The target is a DUF5615 domain-containing protein from Aurantimonadaceae.

Target sequence: MVPLNALLDENLAARLATALRHHGCDVLPFPKAWKGTKNGRLLARMSEDGTGCLITTDKNLTYQQTVNGEDVCVIVLPSPRFGDLEPIIANITDALRVIEAGTVISIDADGRFGVHMPKKK

Starting minibinder sequence: SEEERKELRELLEIFKENPRYRKFMSPEFEEVYREAMKVDELSEEEVREYVKVMRRYLRFARLRHAREAAQ

The predicted pose of the binder on its target:
């Protein structure tokens, strides 16, 4: 079993990291040196560093997946607010268990799972 | 390949046989499923991608189903 290494986007509540760790997810602190890095470049840095999954609210990634060919996976959440995410923590951790490198997965407000097709040229 | 098309058909059949899995999927699943049902019209590359996507949906559905059963 490969350990889940997850990085939370800067705008996500710190309490989310605590909740995910409680569910067994290896959530890493956001490196200060990467602050403000755009998503494509952030994914490249994560790939170089060995960080496996970005958890973010950037819905544009659902339409831009796999463009850079990175080994990093992405989970797109419906809200940055912990109050909105707390009821679906288990759904987020379940998604982390099934996600594969280079895949974008979305989770809606009700915890439903979406897998996005790579965008056609 | 024809083997990949067979796999896609098998994956689609699993969702047909298990309609309860759909409650775990976002609404976009229905569009993906409908397009995958056109398996004979898909290119070789499209078939390969739909197999990957449908496998991921199935893994999530089975995990969520098992979790509900354990509660």
């Amino acid at each position: 079993m490969v350990p889940l290494n997850a990085l939370l986007d800067e705008n996500l509540a710190a309490r989310l990291a605590t909740a995910l760790r409680h569910h067994g997810c290896d959530v890493l602190p956001f490196p200060k040196a990467w602050k403000g890095t755009k998503n494509g470049r952030l994914l490249a840095r994560m790939s170089e560093d060995g960080t496996g999954c970005l958890i973010t609210t950037d819905k544009n990634l659902t339409y831009q997946q796999t463009v850079n060919g990175e080994d990093v996976c992405v989970i797109v959440l419906p809200s940055p607010r912990f109050g909105d995410l707390e009821p679906i923590i288990a759904n987020i951790t379940d998604a982390l268990r099934v996600i594969e490198a280079g895949t974008v997965i979305s989770i809606d407000a009700d915890g439903r799972f979406g897998v996005h097709m790579p965008k056609k040229k | 390949s024809e083997e990949e098309r067979k796999e896609l058909r098998e994956l689609l059949e699993i969702f047909k046989e298990n309609p309860r899995y759909r409650k775990f999927m976002s609404p976009e699943f229905e569009e993906v499923y409908r397009e995958a049902m056109k398996v004979d019209e898909l290119s070789e590359e499209e078939v390969r991608e739909y197999v990957k996507v449908m496998r991921r949906y199935l893994r999530f559905a089975r995990l969520r189903h098992a979790r509900e059963a354990a509660q």

All structures and binding outcomes described here are computed predictions, and none comes from an experiment.

## Variant 1: S26N and V53T

Together, S26N and V53T give a better predicted binder. In a binder loop, N26 keeps serine's backbone hydrogen bond with target F113 and also packs against that residue. In helix 4, threonine matches valine's shape and still meets target V115 and M117. Binder F60 and R64 gain contacts with target I107 and N91, respectively. Neither mutation can be credited alone, and both enter the working design.

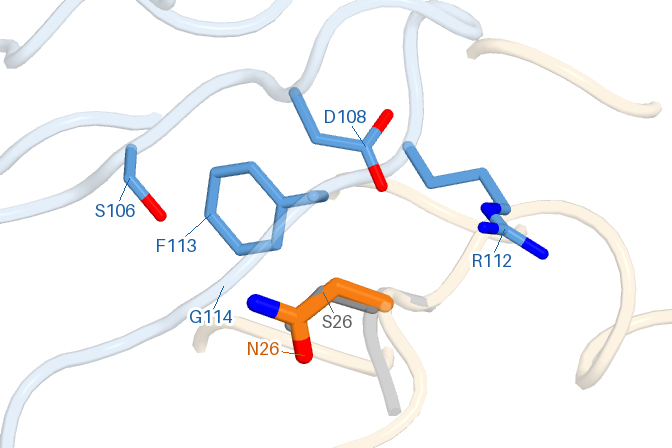
S26N near target R112 and F113, with the old side chain gray, the new one orange and target residues blue. Here and below, any dashes link polar atoms that lie close in one sampled model; some don't hold up in repeat predictions, and the text doesn't count them.

## Variant 2: N26Q and Y57F

With N26Q and Y57F, the modelled interface deteriorates. The longer glutamine adds hydrogen bonds to target S106 and R112. In helix 4, F57 preserves the ring's packing but lacks the hydroxyl that bonds to the backbone of target V115. Either change could be responsible, and neither is kept.

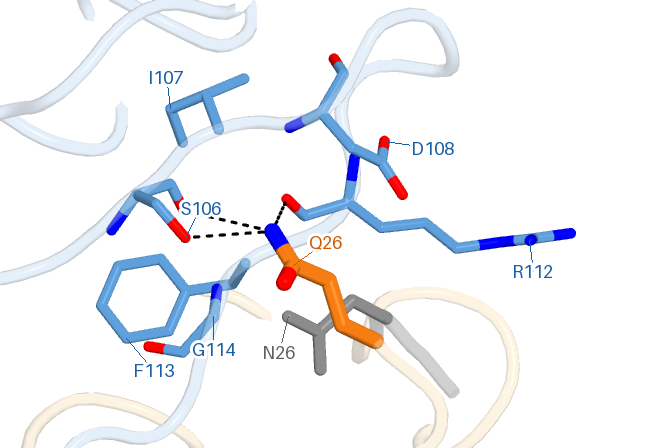
N26Q beside target S106, D108, R112 and F113.

## Variant 3: V32E

V32E is predicted to diminish binding. Valine in binder helix 3 only grazes target M117, whereas glutamate rests against it, and the contacts with target I107 and N91 disappear. A charge probably sits poorly beside the nonpolar methionine, so valine stays.

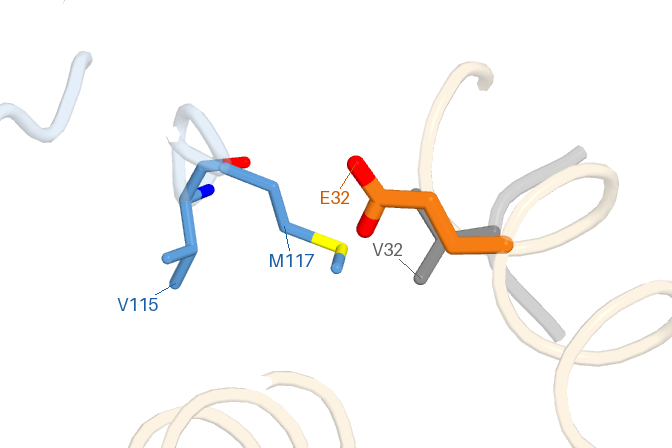
V32E near target V115 and M117.

## Variant 4: F24E

F24E ranks far lower than the working design, and no reliable bound arrangement emerges. F24, in binder helix 2, bonds to target F113 through its backbone, which glutamate could also do. The contacts therefore leave the loss unexplained, though the ring may support the binder's own fold.

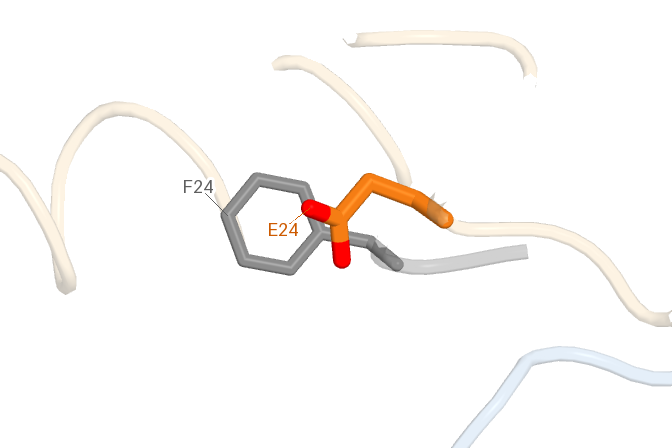
F24E, with no target residue near enough to show.

## Variant 5: T53L and Y57F

Pairing T53L with Y57F leaves predicted binding essentially unchanged. L53 keeps target V115 but loses M117, while F57 retains only target F113, giving up the hydrogen bond to V115. Binder Y50 also leaves target M117. A new contact between binder F29 and target F113 may compensate, but the pair is not adopted.

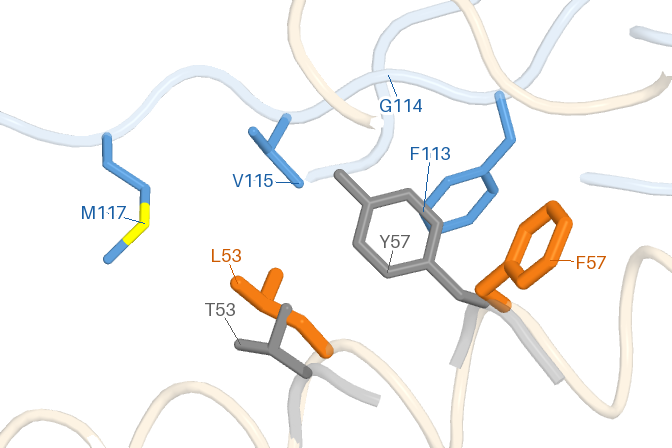
Y57F and T53L along target F113, G114, V115 and M117.

## Variant 6: Y57F and F60M

Y57F with F60M makes a much poorer predicted binder, which cannot be placed confidently on the target. In the working design, F60 reaches from helix 4 to target D94, A95, V98, I107 and F113. Flexible methionine may fill this largely nonpolar site less well, although the missing Y57 hydroxyl could contribute.

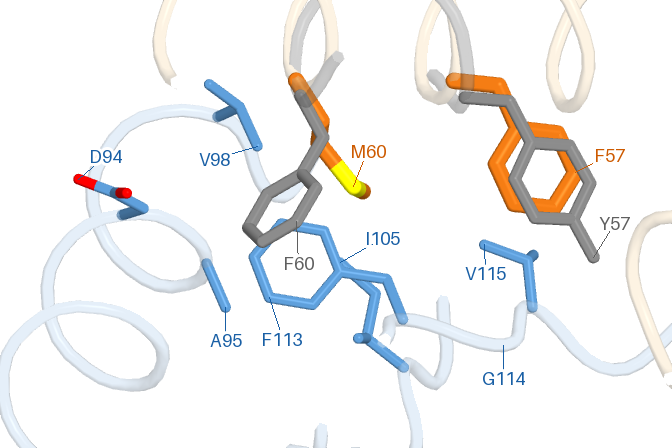
F60M and Y57F near target V98, F113 and V115.

## Variant 7: F24L and R64W

The modelled interface deteriorates sharply with F24L and R64W, leaving no dependable complex. Tryptophan cannot reproduce the salt bridge from R64, in binder helix 4, to target D94, and leucine removes the ring at binder position 24. Their effects cannot be separated.

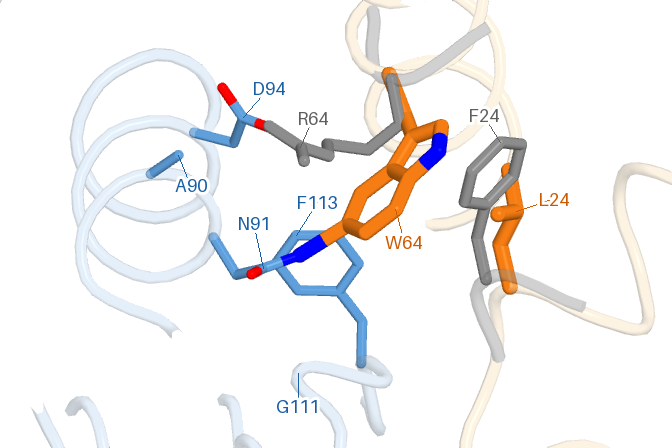
R64W and F24L with target N91, D94 and F113.

## Variant 8: E49S, F60Q and R67Q

Combining E49S, F60Q and R67Q is predicted to diminish binding greatly, and the binder's placement becomes uncertain. Of these helix 4 residues, E49 only brushes the target, whereas R67 forms a salt bridge with target D94. Losing that charge while making position 60 polar plausibly explains the result.

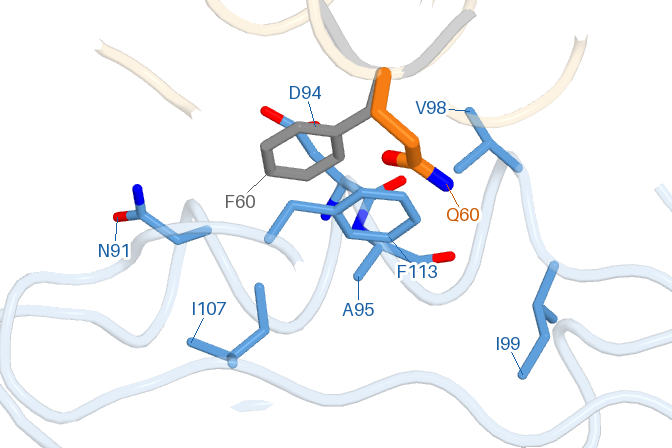
F60Q, overlaid on the earlier design's pose, near target A95, V98 and F113.

## Variant 9: F24W, E49L and F60W

The variant carrying F24W, E49L and F60W ranks far lower. W24 keeps its backbone bond, L49 settles against target M117 and P118, and W60 adds a hydrogen bond to the backbone of target N91. However, binder Y57 loses both its bond and its packing with target V115. The bulkier side chains may push the interface out of alignment.

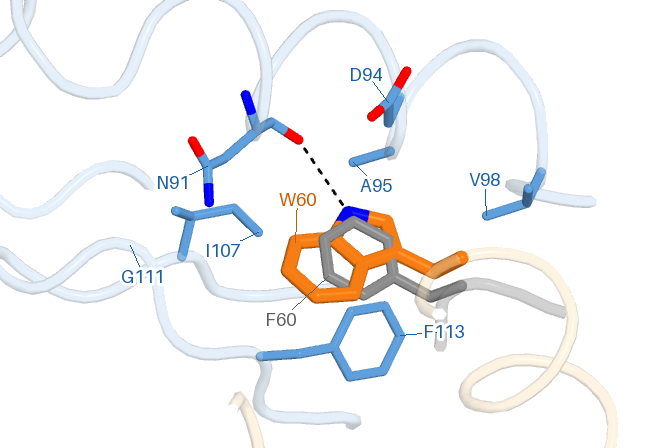
F60W among target N91, D94, V98 and F113.

## Variant 10: F24Y, R56K and R64M

F24Y, R56K and R64M make little difference to the ranking. Y24 preserves the backbone bond. In helix 4, K56 trades a salt bridge with target E100 for a hydrogen bond to T103 and packing with V115, while M64 gives up the bridge to target D94. Binder N26 gains a bond to target S106. Gains and losses seem to cancel, and the working design stands.

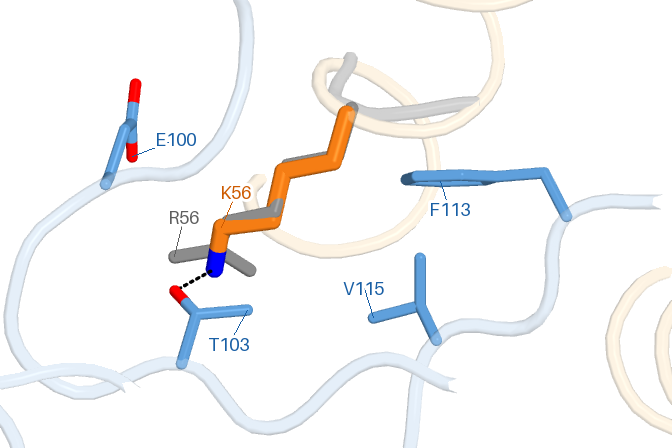
R56K near target E100, T103 and V115.

## Variant 11: M25L

M25L is predicted to boost binding and joins the working design. Both side chains reach from the binder loop to target F113, and binder F60 loses target I107, so the contacts offer no clear explanation. The less flexible leucine may steady the loop between its backbone hydrogen bonds.

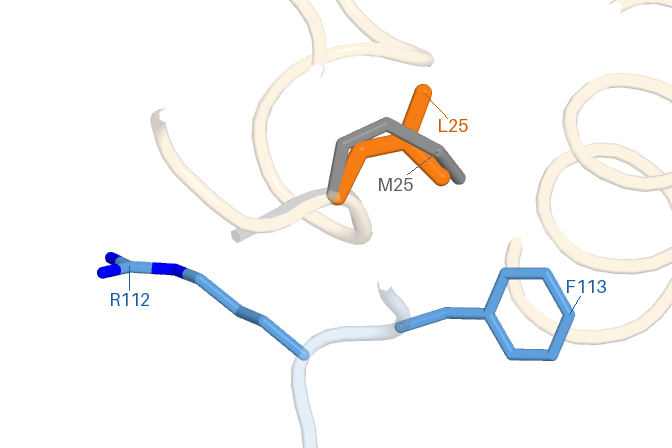
M25L beside target R112 and F113.

## Variant 12: N26D and F60E

N26D and F60E produce a far poorer predicted binder with no convincing docked position. Glutamate brings a charge to the nonpolar site beside target D94, and aspartate lies near target D108. Charge burial and repulsion are both plausible costs.

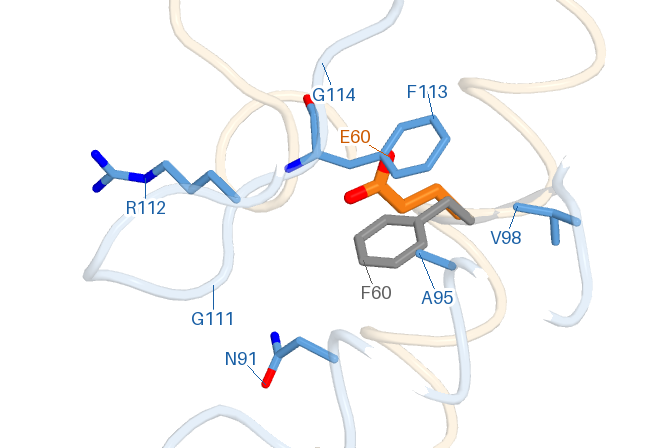
F60E, superimposed on the earlier design's pose, near target A95, V98 and F113.

## Variant 13: N26L and F60A

With N26L and F60A, the design ranks much lower. L26 keeps the backbone bond and spreads onto target D108, R112 and G114. A60 still touches target F113 but no longer reaches D94, A95 or V98, and binder Y57 loses target F113. Alanine probably leaves a gap that extra loop packing cannot offset.

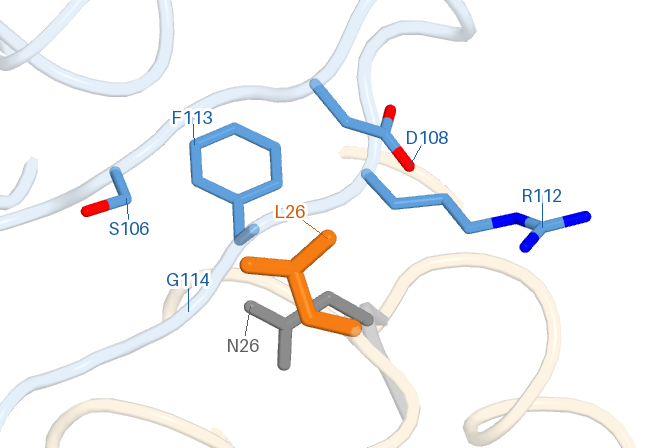
N26L beside target D108, R112, F113 and G114.

## Variant 14: E28L, F60L and R64A

Introducing E28L, F60L and R64A improves the modelled interface. In helix 3, where glutamate hardly reaches the target, L28 lies against target G114 and H116. L60 retains target D94, V98 and F113, while A64 surrenders the salt bridge to D94. Binder E49, R56 and R67 gain packing with target P118, V98 and A90, respectively. The broader packing may outweigh the lost bridge, though no mutation is isolated. All three pass into the working design.

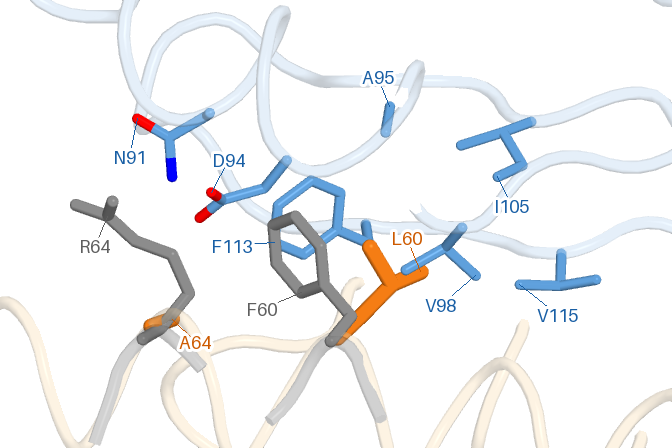
F60L and R64A near target D94, V98 and F113.

## Variant 15: L60V and R67K

L60V plus R67K yields a poorer predicted binder. The shorter valine keeps target V98 and F113 but loses D94. Lysine maintains the salt bridge to target D94 and packs there instead of against A90. Reduced reach at either position may be the cost.

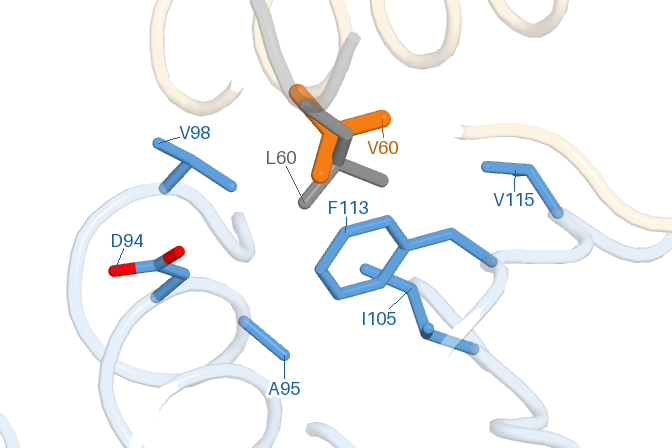
L60V facing target D94, V98 and F113.

## Variant 16: E49Y, T53L and Y57R

After E49Y, T53L and Y57R, the modelled interface deteriorates severely, with no trustworthy bound structure. The original residues line target G114, V115, M117 and P118. Arginine may suit this mostly nonpolar stretch poorly, and the other two mutations could crowd it.

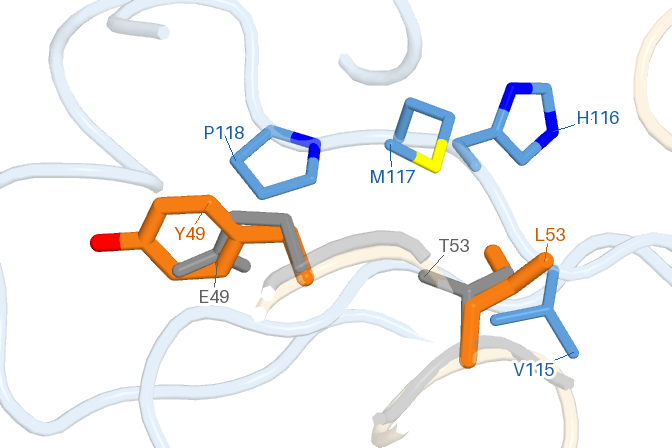
E49Y and T53L, placed on the earlier design's pose, near target V115, M117 and P118.

## Variant 17: L28K, E49Q and Y50F

L28K, E49Q and Y50F are together predicted to diminish binding. K28 loses leucine's hold on target G114 and H116, Q49 withdraws from target P118, and F50 no longer rests steadily on target M117. Binder N26 and V32 also lose packing, suggesting that this whole side of the interface loosens.

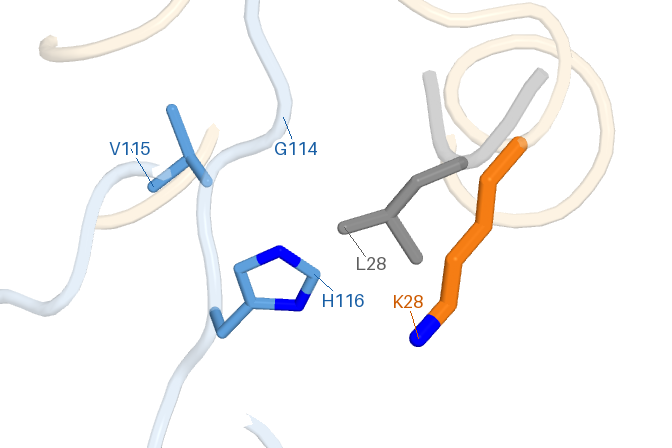
L28K near target G114, V115 and H116.

## Variant 18: N26K, Y50L and L60R

The combination of N26K, Y50L and L60R ranks far lower, and its binding mode is unresolved. Arginine replaces a leucine seated on target V98 and F113, lysine brings like charge near target R112, and L50 removes a ring from target M117. Burying charge at binder position 60 is a likely but unproven cause.

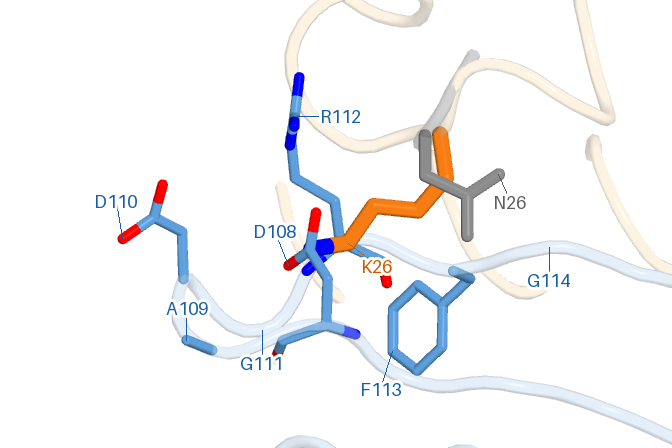
N26K, overlaid on the earlier design's pose, near target D108, R112 and F113.

## What the predictions favor

The best design is variant 14, which carries M25L, S26N, E28L, V53T, F60L and R64A. It ranks far higher than the start, and its interface is predicted with confidence.

Final sequence: SEEERKELRELLEIFKENPRYRKFLNPLFEEVYREAMKVDELSEEEVREYVKTMRRYLRLARLAHAREAAQ

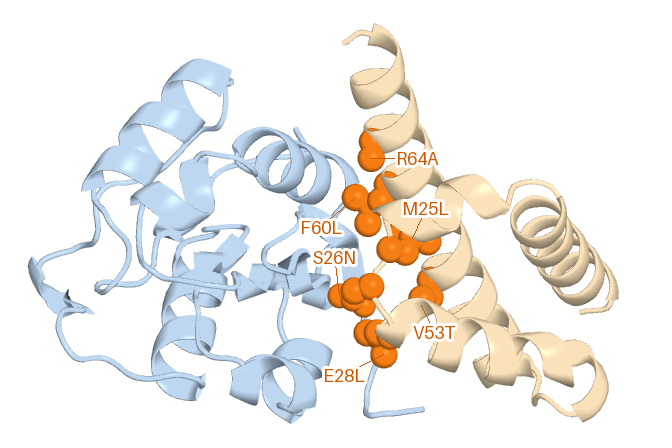
The final complex, with the target pale blue, the binder pale orange and side chains that differ from the start as orange spheres.

The predictions favor a binder that pairs its backbone with target F113 through positions 24 and 26 and surrounds those bonds with packing. An aromatic residue appears suitable at 24, with leucine at 25 and asparagine at 26. Of the retained mutations, only M25L shows its benefit in isolation. Binder L28, V32, E49, Y50, T53 and Y57 cover target G114 through P118, where mostly uncharged side chains fare best.

Binder position 60 appears to need a substantial hydrophobic residue, leucine or phenylalanine, against target V98 and F113. Around it, binder R56 and R67 form salt bridges with target E100 and D94, while the bridge from position 64 can be spared.

The predictions disfavor glutamate at binder positions 24 and 32. They also argue against polar, small or oversized residues at 60, although that evidence comes from combined mutations. Added contacts alone do not ensure better predicted binding, particularly when they come at the expense of the fit around target V98, F113 and V115.